# Antibody variants against a sulfite reductase gamma subunit-like protein

The binder, an antibody Fv, covers a surface formed by the target's N-terminal loop, the helix that follows it and a neighbouring strand. The target is a bacterial dissimilatory siroheme-sulfite reductase, gamma subunit-like protein. All structures and outcomes here are computed predictions, not experimental measurements.

Target sequence: MGYTIVALKEKIMEMYPEITQHGISVGLTFDEEKNAYIVKFEKGGQELITHLEKKDADDCMNNIKCVYLGVQVGQFIKNFQERK

Starting design: VH: QVQLVESGGGVVRPGRSLRLSCAASGFTFSSYAMNWVRQAPGKGLEWVAYISSDGSEKVYRDSVKGRFTISRDDSKNTLYLQMNSLRTEDTAVYYCAREYSLLGQVDGDSVDMGVWGLGTTVTVSS VL: DIVMTQSPLSLSVTPGEPASISCRSSQSLQSSRGHIFLDWYLQKPGHSPQLLIYLDGLRASGVPDRFSGSGSGTEYTLKISRVEAEDVGVYYCMQINEYPLTFGQGTKLEIK

Predicted complex (target, then binder):
């Protein structure tokens, strides 16, 4: 693990420009018990909390694979849009 | 008032141990990641160690890894640095530093250092 | 490790004049979105460091708008539009892209 949590957050924002486009906030913390990052998406009082396995985060930071996170981001945006 | 106060510094011979404490007040300590940064006499700043807000992630610079242990006790609002097998190159003022938060509420962990303590001096000499 | 190199190491400025401090990284600190993984800190004489600039050149709370940060690739600049007597001290850049977190060697700013 060479990257900082700030660098990981930025990578997420890079891979999913729709996060910024929809004004969504992202927060990360690491959970050692789950060996995963807790990812919080938030906008307008709505939030979605999910997990990003450390292995998947490492793969994403190495530009190998980010497909797992893409599903979670897409779902939050869809749920938020449907409620408006 | 948001405040950090270090203690536990002193003069010790090489090979000995010291435990630094950083007492936090004026904010929810458990919500913030913390760092130790040191500064040798007449020199620049050097990052030493990081601990995440829940204490689960700890990262060290290579020169202290295996000798220093960062820890926190949220019930006492205190950050610690256990320094074992001290060397003369560990001589420095040690600062604790709290993660920066624009609104006082942490939206996840970061490594920016927005609040700094006053520093405690560690001198390792024979 | 990412090496941070500051220039100049010392700077003497007439009050009211602008000042510029450069920081170079051994690898890019810029994301594809232009996010810059760099902080600026000021250590006033006899005091602890304080955060001036974080993230994409954002000023920390209470930092006057005469301070600004910019840069791209491996070159970054802290600018003070009008230096005041209270700006005296040592300025450090620090990269936040990867561990270990690393500082530049510092730039001492003095008033002529």
């Amino acid at each position: 693990m060479g990257y900082t949590i700030v660098a990981l957050k930025e990578k997420i924002m890079e891979m999913y420009p729709e996060i910024t486009q929809h004004g969504i906030s992202v927060g990360l913390t690491f959970d050692e018990e789950k060996n995963a990052y807790i990812v919080k998406f938030e906008k307008g009082g709505q939030e979605l909390i999910t997990h990003l396995e450390k292995k998947d985060a490492d793969d994403c930071m190495n530009n190998i694979k980010c497909v797992y996170l893409g599903v979670q981001v897409g779902q939050f945006i869809k749920n938020f849009q449907e409620r408006k | 008032q948001v405040q950090l106060v270090e203690s536990g510094g002193g003069v010790v011979r090489p090979g000995r141990s010291l435990r630094l404490s950083c007492a936090a007040s004026g904010f929810t300590f458990s919500s913030y990641a913390m760092n130790w940064v040191r500064q040798a006499p007449g020199k620049g700043l050097e990052w030493v160690a990081y601990i995440s807000s829940d204490g689960s992630e700890k990262v060290y610079r290579d020169s202290v890894k295996g000798r220093f242990t960062i820890s926190r006790d949220d019930s006492k609002n205190t950050l610690y640095l256990q320094m074992n097998s001290l060397r003369t190159e560990d001589t420095a003022v040690y600062y604790c530093a709290r993660e920066y938060s624009l609104l006082g509420q942490v939206d996840g962990d970061s490594v920016d250092m927005g609040v700094w303590g006053l520093g405690t001096t560690v001198t390792v000499s024979s | 490790d990412i090496v941070m190199t500051q220039s100049p190491l010392s700077l003497s400025v007439t009050p009211g004049e602008p000042a510029s401090i450069s920081c170079r990284s051994s690898q890019s600190l810029q994301s594809s979105r232009g996010h810059i993984f760099l902080d600026w800190y000021l250590q006033k004489p006899g005091h602890s460091p304080q955060l001036l600039i974080y993230l994409d050149g954002l000023r920390a709370s209470g930092v006057p708008d005469r301070f600004s940060g910019s840069g791209s690739g491996t070159e970054y600049t802290l600018k003070i539009s009008r230096v005041e007597a209270e700006d005296v001290g040592v300025y450090y850049c620090m990269q936040i892209n990867e561990y270990p977190l690393t500082f530049g060697q510092g730039t001492k700013l003095e008033i002529k």

Numbering is sequential along each chain, and VH and VL denote the binder's heavy and light chains. In the starting design, CDR-L3 pairs with the target backbone at Gly2 and Thr4, while CDR-L1 lies along the target helix from Val6 to Glu14. CDR-H3 and CDR-H2 hydrogen-bond to the strand at target Leu28 and Phe30, respectively. This design is the first lead, and each mutant is made from and compared with the current lead.

(1) By prediction, VH D109N/V111N is a loss for binding. In CDR-H3 of the current lead, VH Asp109 rests against target Ile5 and Thr29 and pairs its backbone with target Leu28, while VH Val111 contacts target Thr4. The mutant cannot be placed reliably on the target. Removing a charge or making a hydrophobic contact polar could each be responsible.

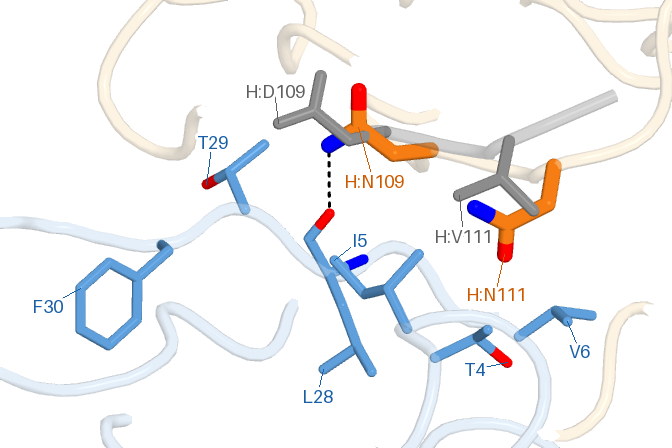
VH D109N/V111N near target Thr4, Ile5, Leu28 and Thr29, with old side chains in gray, new ones in orange and target residues in blue. Each close-up shows one of several predicted models, with close polar atoms joined by dashes; a bond that most other predictions lack is treated as absent in the text.

(2) The mutant carrying VH S110K and VL L55I is predicted to be a weaker binder than the current lead. VH Ser110 in CDR-H3 only grazes target Ile5 and Val6, and VL Leu55 in CDR-L2 grazes the same valine. No dependable binding geometry emerges for the mutant. A long, charged lysine may suit this hydrophobic spot poorly, but neither edit is isolated.

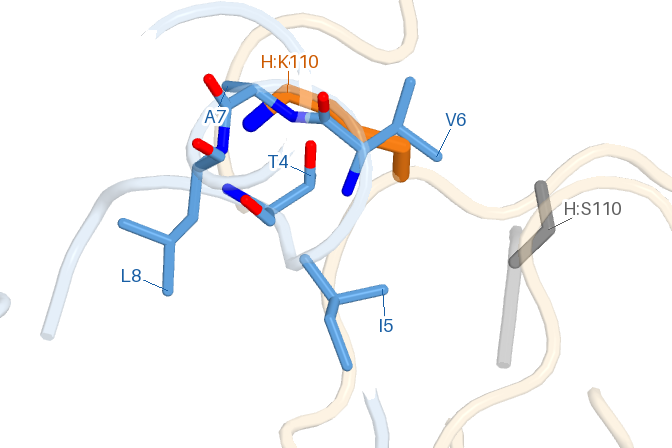
VH S110K, laid onto the earlier design's pose, near target Ile5 and Val6.

(3) For VH D112I, the modelled interface binds worse. VH Asp112 in CDR-H3 makes only marginal contact with target Val6, and the mutant's position on the target is uncertain. The contacts do not explain the loss, although the aspartate may help shape the loop.

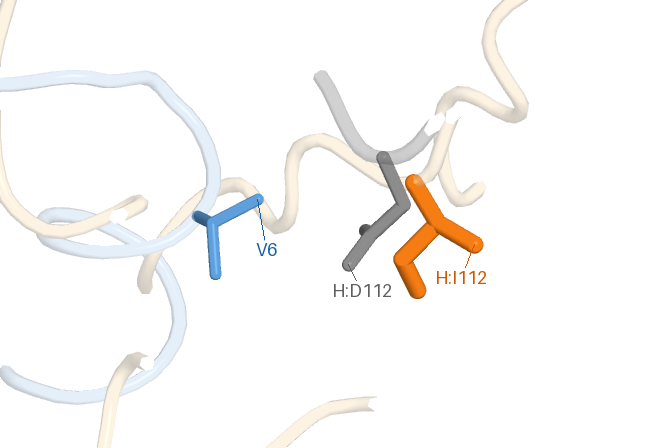
VH D112I, superimposed on the earlier design's pose, beside target Val6.

(4) Once VH D109I is introduced, the Fv is expected to bind more weakly. The contacts of VH Asp109 with target Ile5, Leu28 and Thr29 give way to a poorly defined complex. Isoleucine can in principle form the same backbone hydrogen bond, so the loop may need aspartate's charge or shape to present its backbone to the strand.

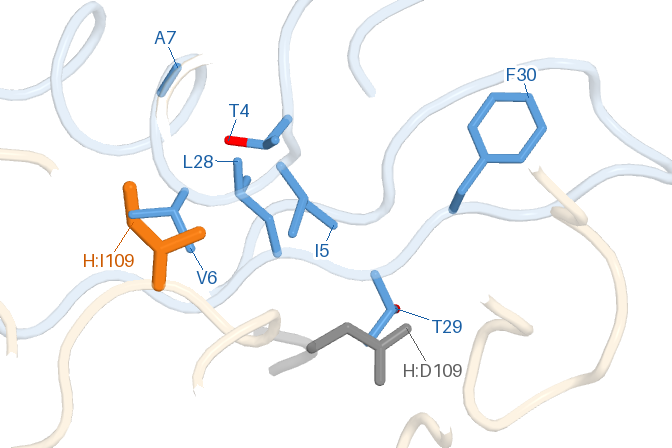
VH D109I, laid onto the earlier design's pose, near target Ile5, Leu28 and Thr29.

(5) If the binder takes on VL L101D, its predicted engagement with the target is impaired. VL Leu101 in CDR-L3 lightly brushes target Thr4, and the mutant has no reliable placement. So small a contact hardly explains the result, and the new charge may instead disturb packing that supports the loop.

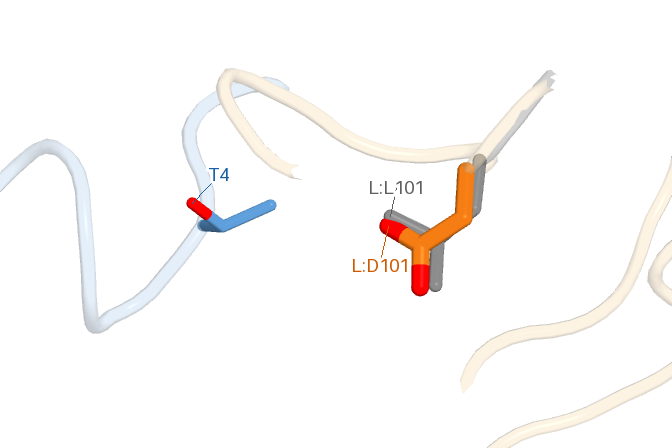
VL L101D, overlaid on the earlier design's pose, beside target Thr4.

(6) As modelled, VH S56N with VL N97L is a gain for binding. In CDR-H2, VH Ser56 hydrogen-bonds to the backbone of target Phe30 and touches target Glu32. The longer asparagine gives up that bond but lies against both target Asp31 and Glu32. In CDR-L3, VL Leu97 keeps the bonds to target Thr4, which come from its backbone, and neighbouring VL Ile96 gains contact with target Val6. Either edit could supply the benefit, and both are carried forward.

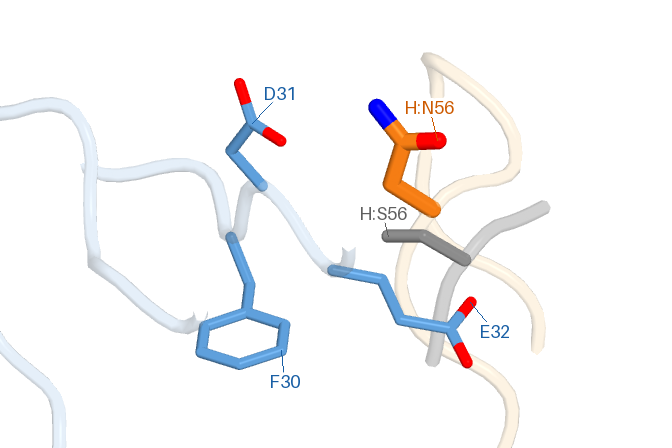
VH S56N beside target Phe30, Asp31 and Glu32.

(7) Built from the current lead, VH D54N/D109G is the weaker binder in the prediction. In CDR-H2, VH Asn54 turns a glancing contact with target Phe30 into a hydrogen bond to its backbone. VH Gly109, however, loses the packing on target Ile5, and the backbone pairing with target Leu28 passes to VH Asp107. VL Ile96 also leaves target Val6. The shift suggests that a flexible glycine lets CDR-H3 slip along the strand.

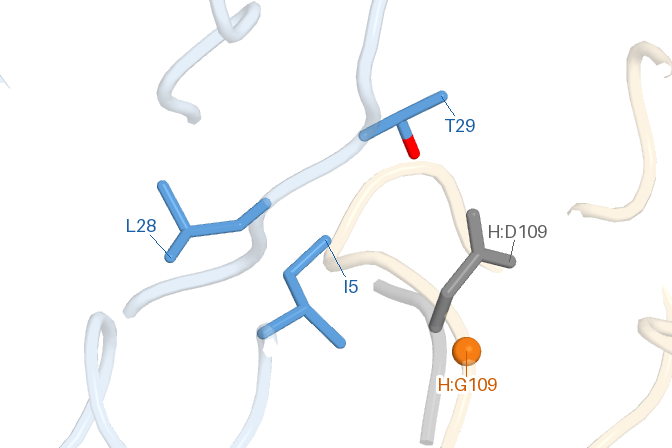
VH D109G with target Ile5, Leu28 and Thr29.

(8) With VH S110L, the interface is computed to bind worse. Leucine packs against target Val6, which the serine scarcely reaches. New hydrogen bonds also join the VH Asp107 backbone to target Lys9 and VL Ser31 to target Glu14. These gains do not explain the outcome, but together with mutant 2 it suggests that the position prefers a small residue.

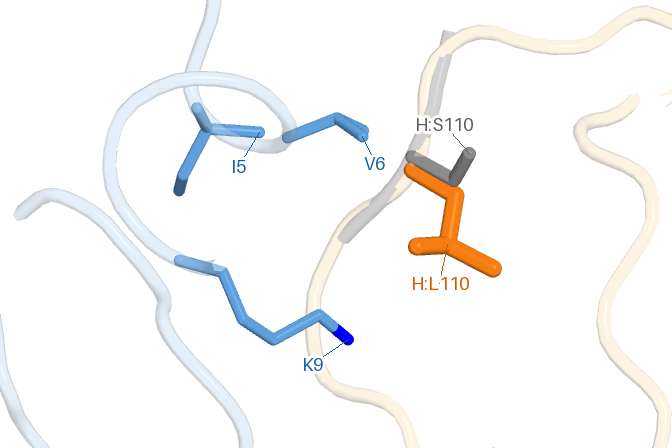
VH S110L near target Ile5, Val6 and Lys9.

(9) If the binder takes on VH E57L/D107L, its engagement is expected to be enhanced. In CDR-H2, VH Leu57 keeps the glutamate's contact with target Phe30 and adds target Met1. In CDR-H3, where VH Asp107 only skims the surface, leucine lies across target Ser25, Val26, Gly27 and Lys40. VL Ser31 also gains a hydrogen bond to target Glu14. Both leucines plausibly bury surface at less cost than charged side chains, though their shares cannot be separated. This mutant becomes the current lead.

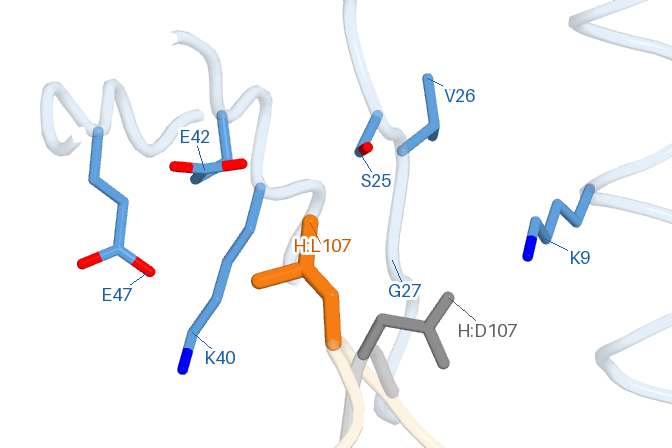
VH D107L with target Ser25, Val26, Gly27 and Lys40.

(10) By prediction, VH L107D/G108K is a large loss for binding. VH Asp107 trades the leucine's packing on the strand for a salt bridge with target Lys9. VH Gly108 sits lightly against target Gly27, Leu28 and Thr29, whereas lysine brushes only Leu28. VH Val111 gains contact with target Thr4, but VH Asp109 loses its backbone bond to target Leu28 and VL Ile96 leaves target Val6. The salt bridge appears to be poor compensation for a close fit to the strand.

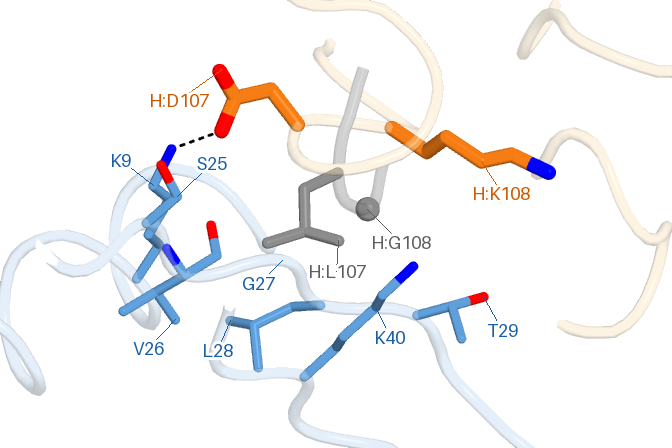
VH L107D/G108K near target Lys9, Gly27, Leu28 and Lys40.

(11) VH L57M/M113D, built from the current lead, is predicted to be much the weaker binder. VH Leu57 contacts target Met1 and Phe30, while VH Met113 in CDR-H3 has no stable contact with the target. The mutant yields no trustworthy complex. Leucine to methionine is a conservative exchange, so a charge disturbing the base of CDR-H3 is a plausible but unisolated cause.

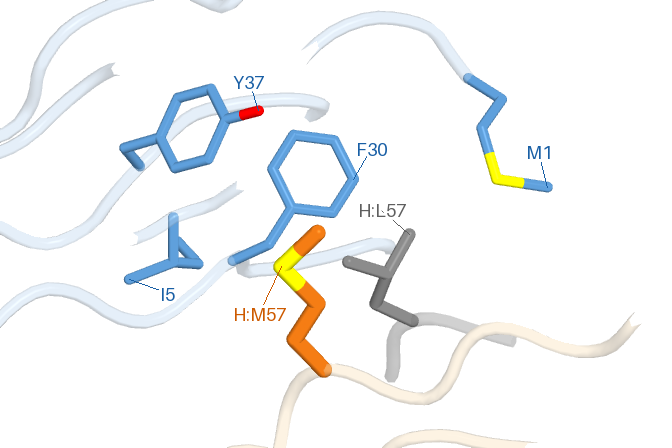
VH L57M with target Met1, Ile5, Phe30 and Tyr37.

(12) For VL F37D/I96W, the modelled interface binds far worse. VL Phe37 in CDR-L1 covers target Val6, Ala7 and Glu10, and VL Ile96 in CDR-L3 touches target Val6 while its backbone bonds to target Thr4. The mutant's contacts cannot be assigned with confidence. Aspartate would replace a hydrophobic ring with a negative charge near target Glu10, and tryptophan may crowd the same patch.

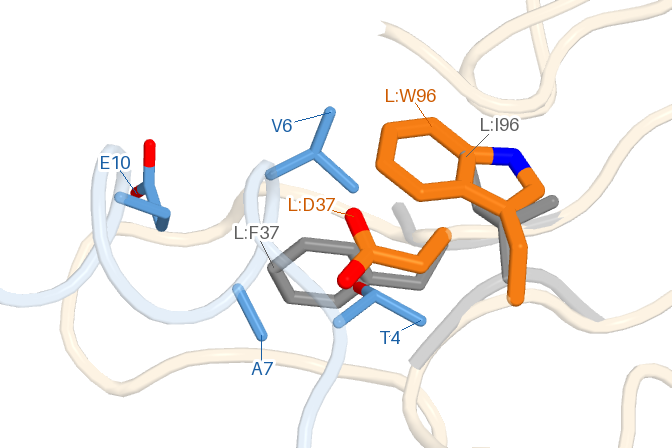
VL F37D/I96W, laid onto the earlier design's pose, with target Thr4, Val6, Ala7 and Glu10.

(13) Once VH N56Y/G108L is introduced, predicted binding becomes much weaker. At VH position 56, contact moves from target Asp31 to Glu32. VH Leu108 presses on target Gly27, which the glycine only grazes, and VH Leu107 loses target Ser25, Val26 and Gly27. New contacts of VH Val111 with target Thr4 and VL Arg33 with target Glu10 do not compensate. The added leucine seems to displace its neighbour, although the tyrosine may also contribute.

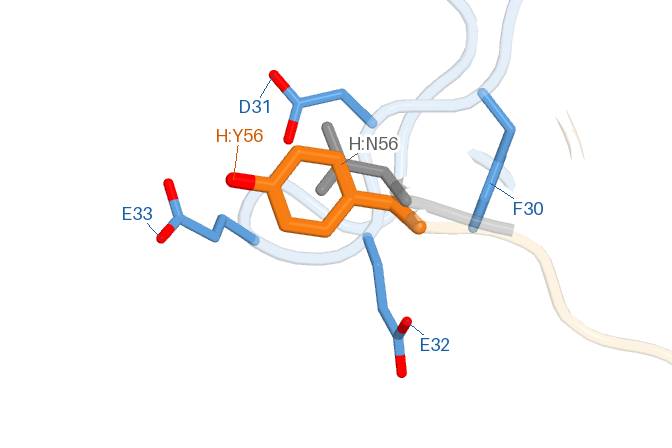
VH N56Y beside target Phe30, Asp31, Glu32 and Glu33.

(14) If the binder takes on VH G108T and VL S31G, its computed engagement is severely impaired. VH Gly108 lies close to the target strand, and VL Ser31 in CDR-L1 hydrogen-bonds to target Glu10 and Glu14. The mutant has no well-defined placement. Threonine may crowd the strand, while glycine removes a hydroxyl suited to the two carboxylates, so either edit could be costly.

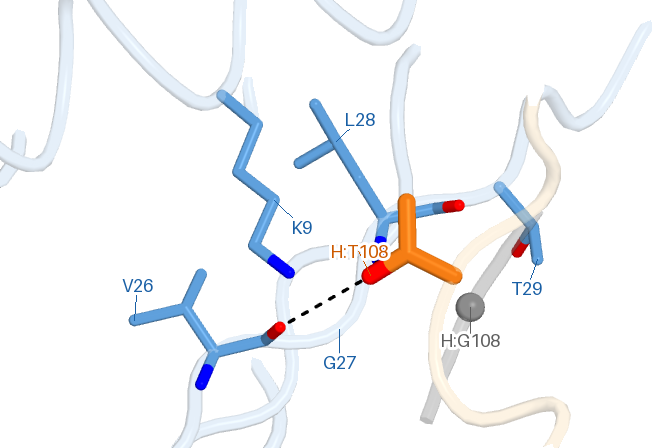
VH G108T near target Val26, Gly27, Leu28 and Thr29.

(15) As modelled, VH L107D/G108A is a loss for binding. The leucine's broad packing shrinks to faint contact between VH Asp107 and target Gly27 and Leu28, while VH Ala108 settles on target Gly27. The penalty is smaller than in mutant 10, which differs only in having lysine at VH position 108. Alongside VH Asp107, at least, a small neutral residue appears easier to accommodate.

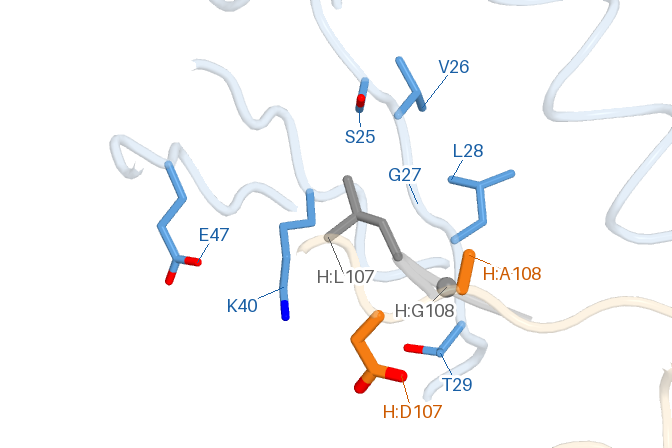
VH L107D/G108A with target Ser25 through Thr29 and Lys40.

(16) Compared with the current lead, VH S110Y is expected to be the weaker binder. In place of the serine's slight contacts, tyrosine lies against target Val6 and hydrogen-bonds to target Lys9. VL Tyr99 gains target Met1, but VL Ile96 loses target Val6. That lost contact cannot be the general explanation, since mutant 8 retains it. A need for a small residue fits all three replacements of VH Ser110.

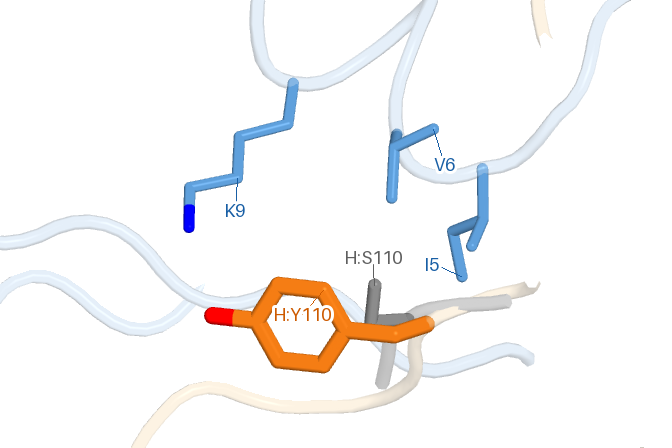
VH S110Y beside target Ile5, Val6 and Lys9.

(17) For VH D54N, the interface is predicted to bind better. VH Asp54 hardly reaches target Thr29 and Phe30, whereas asparagine hydrogen-bonds to the Phe30 backbone. VH Asn56 now also bonds to and packs against target Phe30, although VL Ser31 loses its bond to target Glu14. Unlike a carboxylate, an amide can donate a hydrogen bond, which probably suits this exposed backbone. The edit is carried forward, and its effect alone points to VH D109G as the liability in mutant 7.

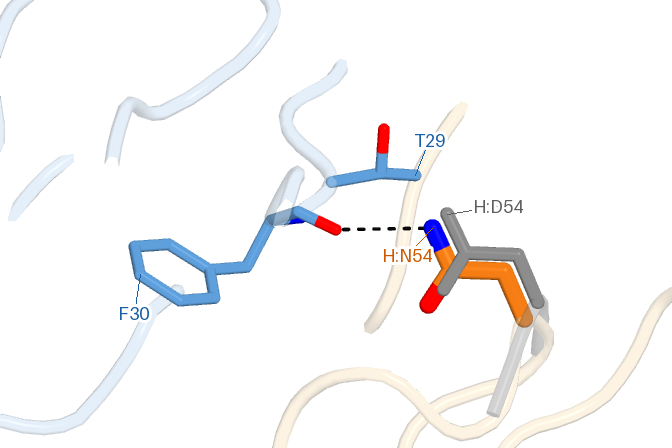
VH D54N next to target Thr29 and Phe30.

(18) Once VL S31K is introduced, the Fv becomes a far weaker binder in the prediction. VL Ser31 touches and hydrogen-bonds to target Glu10, but lysine finds no lasting partner. The bonds from VL Ser32 to target Glu14 and VL Arg33 to target Thr20 disappear, as does the contact of VL Ile96 with target Val6. Despite its complementary charge, lysine is probably too long for this closely fitted site.

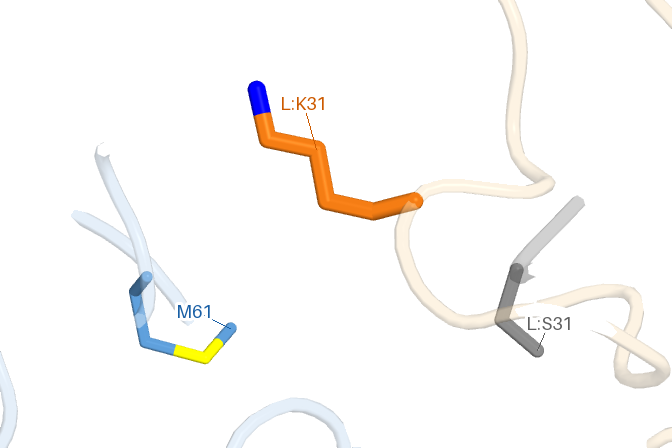
VL S31K, with the old binder laid onto the new pose and target Met61 drawn.

The best design overall is mutant 17, which carries VH D54N/S56N/E57L/D107L and VL N97L. It is predicted to bind far better than the starting design, and its interface is modelled with confidence.

Final design: VH: QVQLVESGGGVVRPGRSLRLSCAASGFTFSSYAMNWVRQAPGKGLEWVAYISSNGNLKVYRDSVKGRFTISRDDSKNTLYLQMNSLRTEDTAVYYCAREYSLLGQVLGDSVDMGVWGLGTTVTVSS VL: DIVMTQSPLSLSVTPGEPASISCRSSQSLQSSRGHIFLDWYLQKPGHSPQLLIYLDGLRASGVPDRFSGSGSGTEYTLKISRVEAEDVGVYYCMQILEYPLTFGQGTKLEIK

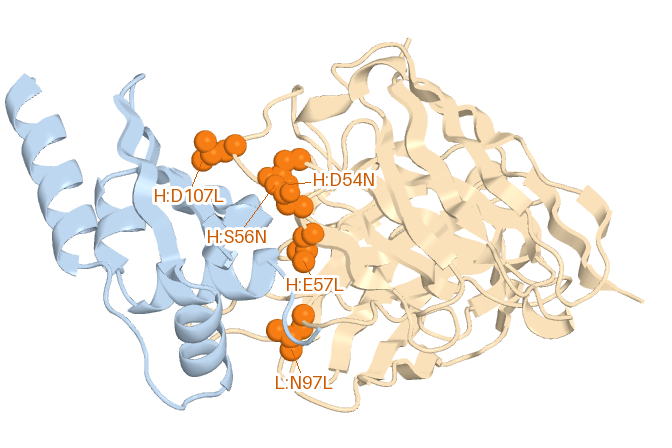
The final complex, with the target in pale blue, the binder in pale orange and side chains that differ from the start as orange spheres.

Along the target strand, the predictions favor backbone hydrogen bonds flanked by hydrophobic packing. In CDR-H2, this means neutral amides at VH positions 54 and 56 for the backbone of target Phe30, and leucine at VH position 57 against target Met1 and Phe30. In CDR-H3, it means VH Leu107 over target Ser25 to Gly27 and VH Asp109 paired with target Leu28, with the small VH Gly108 and Ser110 on either side. Of the retained edits, only VH D54N is tested alone, and the others are supported as pairs.

On the target helix, the favored arrangement is a small hydroxyl at VL Ser31 and a positive charge at VL Arg33 for target Glu10, with VL Ser32 bonding to target Glu14. The hydrophobic VL Phe37 and Ile96 cover target Val6. The backbone of VL Ile96, Leu97 and Tyr99 holds the target's N-terminal loop at Gly2 and Thr4.

The predictions disfavor replacing VH Asp109, enlarging VH Ser110 or placing lysine at VL position 31. Paired edits also argue against bulk at VH position 108. Residues with little target contact, including VH Asp112, VL Leu101 and possibly VH Met113, are best retained. An added contact or salt bridge does not by itself improve predicted binding, and changes appear to help most when they preserve the existing backbone pairing.